Swaps in a minibinder against a DUF6950 protein

The target was a DUF6950 domain-containing protein from Paracoccaceae.

Target sequence: MDRRPDWRARLVDYIGEWQPKPFAYGTADCWIFAMGAAEAVTGVDYIGTARGYADREAGLAAIREATGRKSHVDFVYRTFGKLPSIWHAMPGDIATLDAHDGIGLGVVQGEMIFALSEHDGLMLVPLEQARSVYAVGEKNRT

Starting binder sequence: MNKEKKLYFAAKKFLKKKDPDIKDSDLEYIFYTALLDAGDSGISEDEFLEKVEHYYNKFVKKQ

Here is the predicted structure of the unmutated complex.
Amino acid sequence: MDRRPDWRARLVDYIGEWQPKPFAYGTADCWIFAMGAAEAVTGVDYIGTARGYADREAGLAAIREATGRKSHVDFVYRTFGKLPSIWHAMPGDIATLDAHDGIGLGVVQGEMIFALSEHDGLMLVPLEQARSVYAVGEKNRT
Amino acid sequence: MNKEKKLYFAAKKFLKKKDPDIKDSDLEYIFYTALLDAGDSGISEDEFLEKVEHYYNKFVKKQ
Repeated sequence: MDRRPDWRARLVDYIGEWQPKPFAYGTADCWIFAMGAAEAVTGVDYIGTARGYADREAGLAAIREATGRKSHVDFVYRTFGKLPSIWHAMPGDIATLDAHDGIGLGVVQGEMIFALSEHDGLMLVPLEQARSVYAVGEKNRT
Repeated sequence: MNKEKKLYFAAKKFLKKKDPDIKDSDLEYIFYTALLDAGDSGISEDEFLEKVEHYYNKFVKKQ
């Protein structure tokens, strides 16, 4: 898959749309945020029917049903190329992060990651907190 | 380290002058969105601060 030529403008608009959004499973959670950002960058719909669920367990079940993968993290691992280190990440790449209920997803920008918090909505955390990072798009990354 | 950090301090100074009570979370959100928009375009600090002002108006004043 390749990045769209206008990926930067699309990602900027996407991040701006998320600025006011409170956390909500199935509409505004880390899966929806990160996969929507990937769609802004590539034009591919990664979410499909894995939306509209009421809680974490229902979300994992919806992801399994829609994608055939065991979890959101498994889907990311199988869909995007893992980078050899966090320092290779570029804007729009996906990061995995520790969260209290498991592993969350975020979107890399600069030395930071846009990450969704249940309490504070979309916020920035340092890139050093990433467990691993995954390339969104193989071409047009520069 | 240093170009991103330099731009951050410039943005912080600009935004604090414009809105002394700006929340740190909003400041970071504005900065990193403006930085994403600018990319590696080679724009001047003044041009970057125009983007910072644009996103401040969009995220804070239009709330």

All structures and effects described here came from computational prediction, and no binding was measured.

Mutant Y29F+S44T was a better predicted binder than the starting design. In the binder's second helix, Y29 had hydrogen-bonded to the backbone of target I15 and Q19 while resting against those residues, F114 and L122. Phenylalanine gave up the hydrogen bonds but kept the packing, suggesting that this largely nonpolar patch needed the ring more than the hydroxyl. Loop position 44 made no lasting target contact with either side chain. Both swaps were carried forward in the new parent.

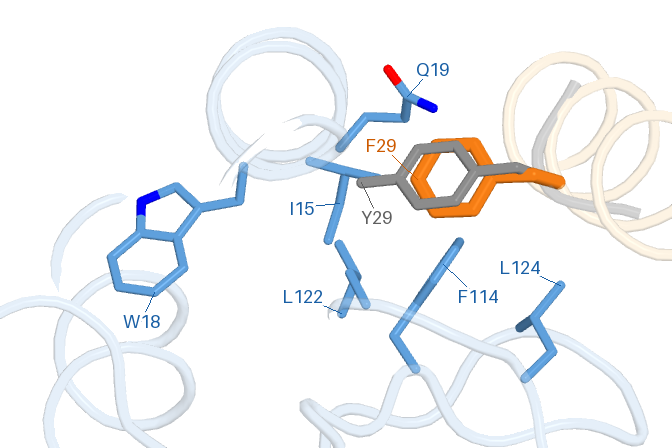
Y29F near target I15, Q19, F114 and L122, with the old side chain gray, the new one orange and target residues blue. These views use one predicted model apiece and draw its polar contacts as dashes; a bond that most other predictions lack is treated as absent in the text.

F59N was predicted to weaken binding. F59, in the binder's third helix, had lain against target G16 and Q19, whereas asparagine only grazed Q19. Glycine leaves the surface of a helix open, and a broad ring probably covered it better than a small amide. Binder F29 also lost touch with target L122, and a new hydrogen bond from binder K62 to the G16 backbone did not compensate.

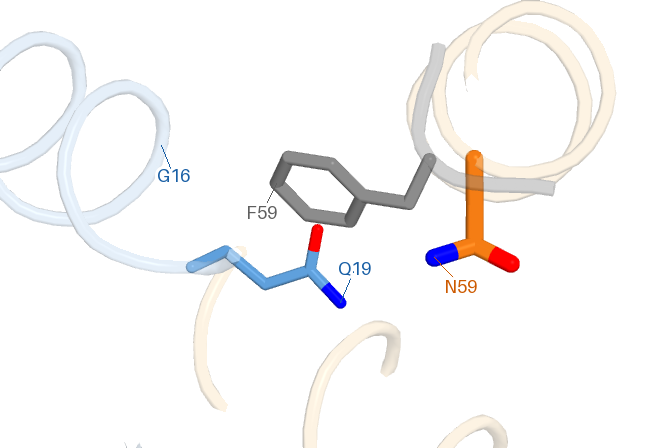
F59N beside target G16 and Q19.

Predicted affinity was far lower for E4P+L36G, which could not be placed on the target with confidence. Binder L36 had nestled among target L11, V12 and Q109, with its backbone hydrogen-bonded to R8. Glycine removed that hydrophobic side chain, and both glycine and proline can destabilize helices, so either swap may have contributed.

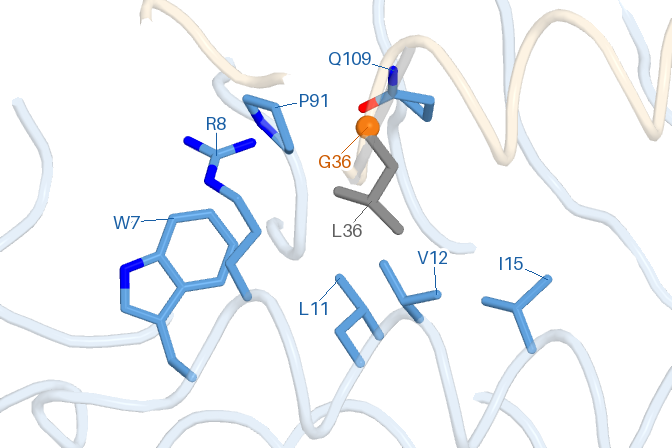
L36G, with the mutant laid onto the parent's pose, near target R8, L11, V12 and Q109.

E4Q+F29H+Y32H+T33E was a much poorer predicted binder, again without a reliable binding position. In the parent, F29 had covered the patch around target F114, Y32 had leaned on target Q109, M112 and L124, and T33 had brushed V12, I15 and F114. Two polar rings and a carboxylate plausibly suited this greasy surface badly, although no single swap could be blamed.

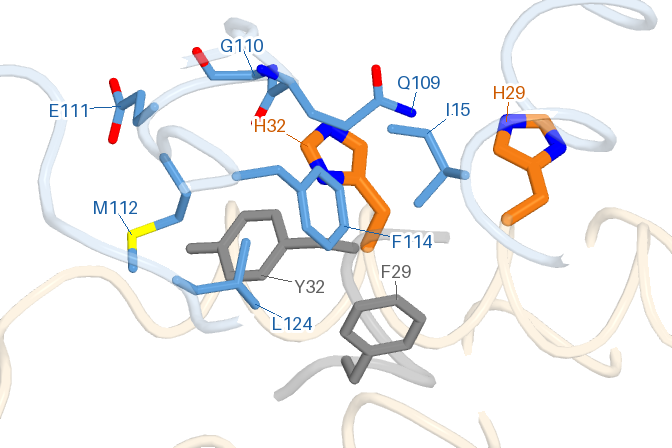
Y32H and F29H near target I15, Q109, M112, F114 and L124.

E4D was predicted to boost binding. E4, in the binder's first helix, had held its negative charge close to target E111. The shorter aspartate made no persistent target contact, so the gain probably came from easing repulsion between like charges. This mutant became the parent.

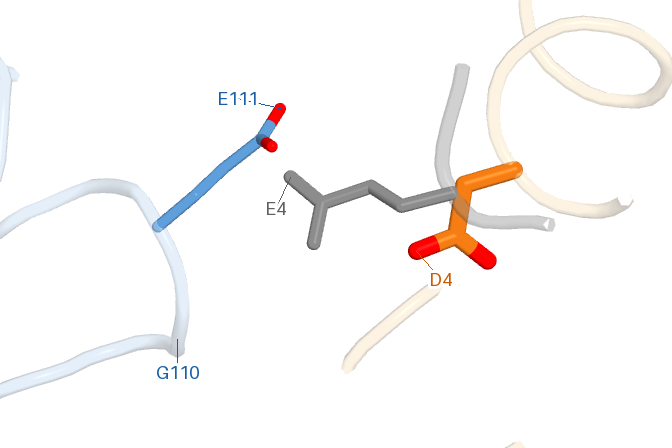
E4D near target G110 and E111.

K6R left predicted affinity about the same. The swap preserved a positive charge in the first helix, where neither side chain engaged the target consistently. It was not kept.

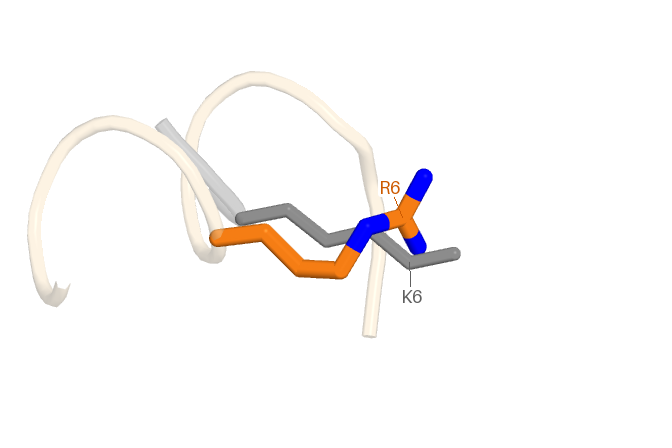
K6R, with no target residue close enough to draw.

N2S+K6R likewise made little difference to predicted binding. Position 2, in the binder's opening loop, had no sustained target contact as asparagine or serine, and R6 again had none. The parent stayed as it was.

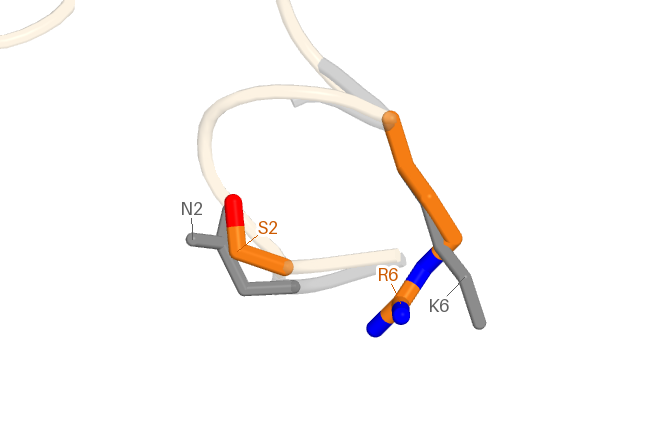
N2S and K6R, with no target residue within drawing range.

K58S was about as good a predicted binder as the parent. Serine lost the contact that K58 had made from the third helix to target G16, which suggested that this contact was worth little. The swap was not adopted.

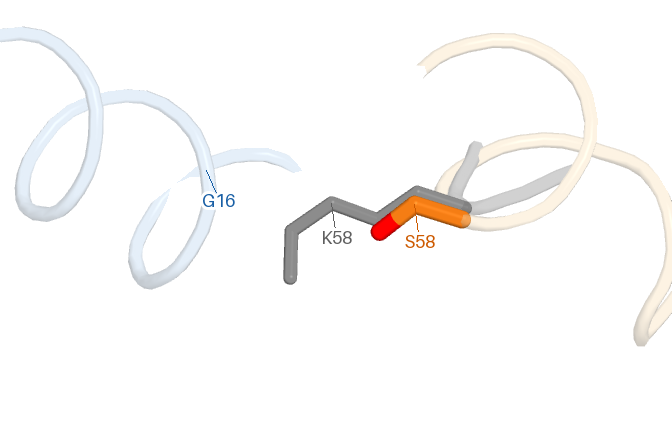
K58S beside target G16.

E28M+Y32L+D37L+G39E was predicted to diminish binding greatly. On the binder's second helix, M28 settled against target L124, and L37 extended a contact with V12 to R8 and A9. Loop residue E39 merely skimmed target R8 and P91. Meanwhile, L32 lost the packing and hydrogen bond that Y32 made with target E111 in this parent, and the hydrogen bonds from binder L36 to R8 and from K62 to Q19 disappeared. The added nonpolar contact apparently could not repay these losses, but the four swaps were not separated.

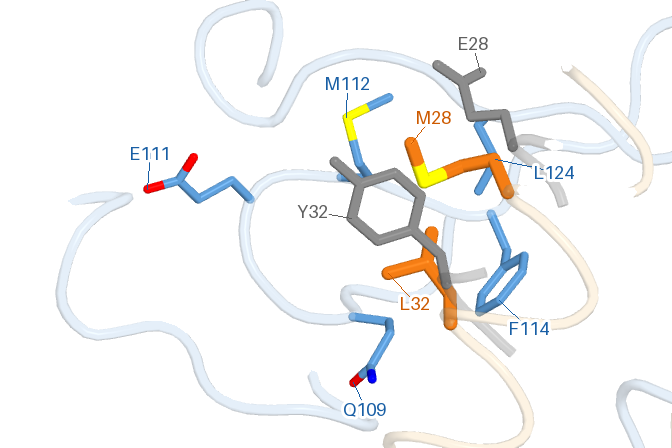
Y32L and E28M near target Q109, E111, M112 and L124.

With L35A, predicted affinity was essentially unchanged. Both leucine and alanine made only glancing contact with target Q109, so this second-helix position seemed to contribute little despite lying next to L36. The parent retained leucine.

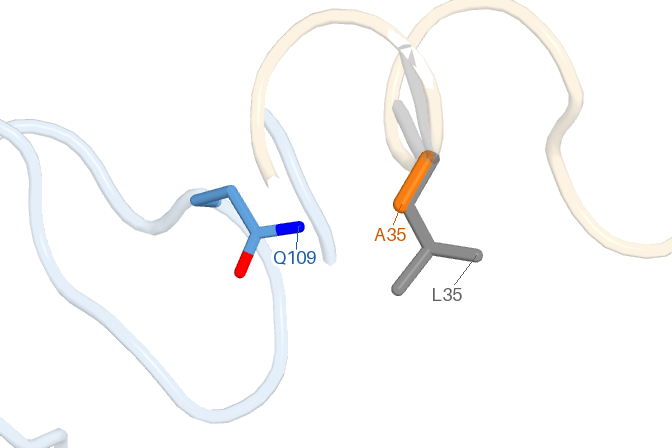
L35A beside target Q109.

F29Y made a far poorer predicted binder. Tyrosine regained a hydrogen bond to the backbone of target I15 but lost the contact that F29 now made with L124, and binder K58 came away from G16. This single swap isolated the hydroxyl, which may have been costly to bury or may have displaced the ring. It also suggested that Y29F had driven the gain in the first mutant.

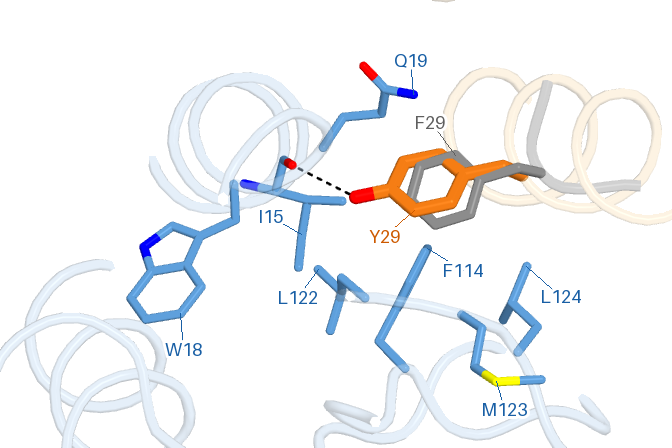
F29Y among target I15, Q19, F114, L122 and L124.

D4R+K6R+Y32Q+Y55F was predicted to strengthen binding. Q32 gave up tyrosine's contacts with target E111 but still packed against Q109, M112 and L124. It also hydrogen-bonded to Q109 through its side chain, where Y32 had used its backbone. R4 brought a complementary charge toward target E111, though contact was faint. F55, in the third helix, rested on target V12 as tyrosine had, and R6 stayed clear of the target. K6R had been neutral alone, so the gain probably lay among the other three swaps. All four passed into the new parent.

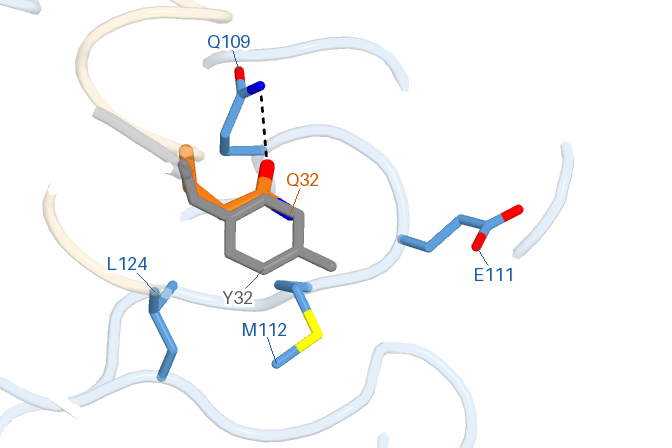
Y32Q near target Q109, E111, M112 and L124.

Predicted affinity fell with E28K+L36E+F59L+K62F, and the binder sat differently on the target. E36 formed a salt bridge with target R8 but abandoned leucine's packing against L11, V12, P91 and Q109. K28 lost target L124, and L59 moved from G16 to Q109 and F114, with a backbone hydrogen bond to Q19. In the closing loop, F62 replaced lysine's hydrogen bond to target Q19 with packing on Q19 and P20. Losing the hydrophobic anchor at 36 was a plausible cause, though not an isolated one.

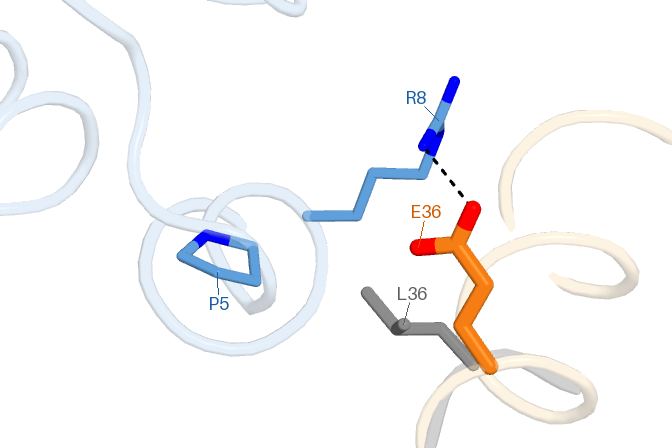
L36E near target P5 and R8, with the parent laid onto the new pose.

F29Y+Q32L was predicted to weaken binding sharply. Y29 lost target I15 and L124 and made no hydrogen bond in return. L32 gained contact with target F114 but could bond to Q109 only through its backbone. Binder K58 and K62 also let go of target G16 and Q19, respectively. Since F29Y alone had been very damaging in the previous parent, the cost of Q32L remained uncertain.

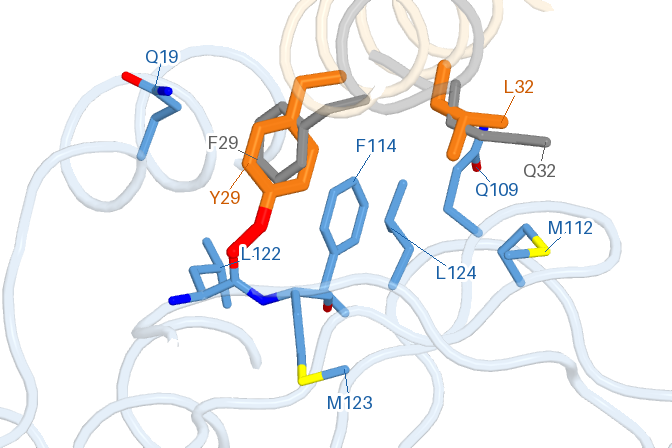
F29Y and Q32L near target Q19, Q109, M112, F114 and L122.

K58Q had no clear effect on predicted binding. Glutamine reached target G16 only lightly, and, as with serine, loosening that contact and removing the charge seemed to matter little. Lysine was retained.

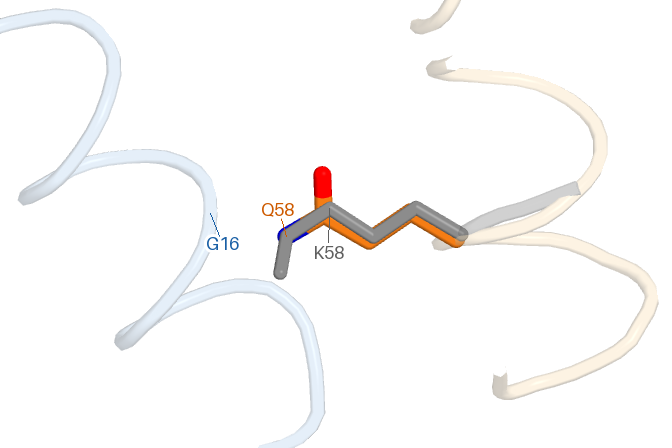
K58Q beside target G16.

Predicted affinity also held level with D37Q. Both side chains lay against target V12 from the second helix, so the negative charge appeared unnecessary. The parent was kept.

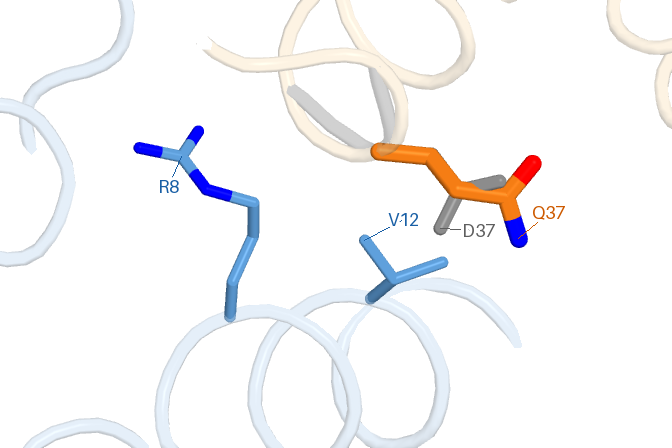
D37Q near target R8 and V12.

The best design overall was therefore the parent carrying E4R+K6R+Y29F+Y32Q+S44T+Y55F relative to the start. It was a far better predicted binder than the starting design, with a confidently modelled interface.

Final binder sequence: MNKRKRLYFAAKKFLKKKDPDIKDSDLEFIFQTALLDAGDSGITEDEFLEKVEHFYNKFVKKQ

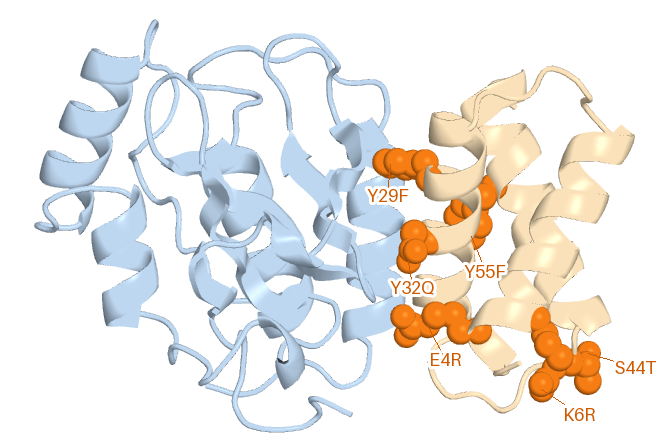
The final complex, with the target pale blue, the binder pale orange and side chains that differ from the start as orange spheres.

For this target, the predictions favored an interface carried by the binder's second helix and supported by its third. The clearest preference was for phenylalanine at 29, against target I15, Q19, F114, L122 and L124, and for phenylalanine over asparagine at 59, covering target G16 and Q19. Evidence from combined swaps pointed to leucine at 36, against target L11, V12, P91 and Q109, and to glutamine or tyrosine at 32, packing on target M112 and L124 while hydrogen-bonding to Q109. Either aromatic residue tried at 55 reached target V12. Near target E111, binder position 4 fared better with a shorter acid than with glutamate, and it accommodated arginine. Positions 2, 6, 35, 37 and 58 tolerated the swaps tried. The predictions argued against tyrosine at 29, a small polar residue at 59 and, less certainly, polar substitutions across the nonpolar patch or giving up leucine at 36, even for a salt bridge.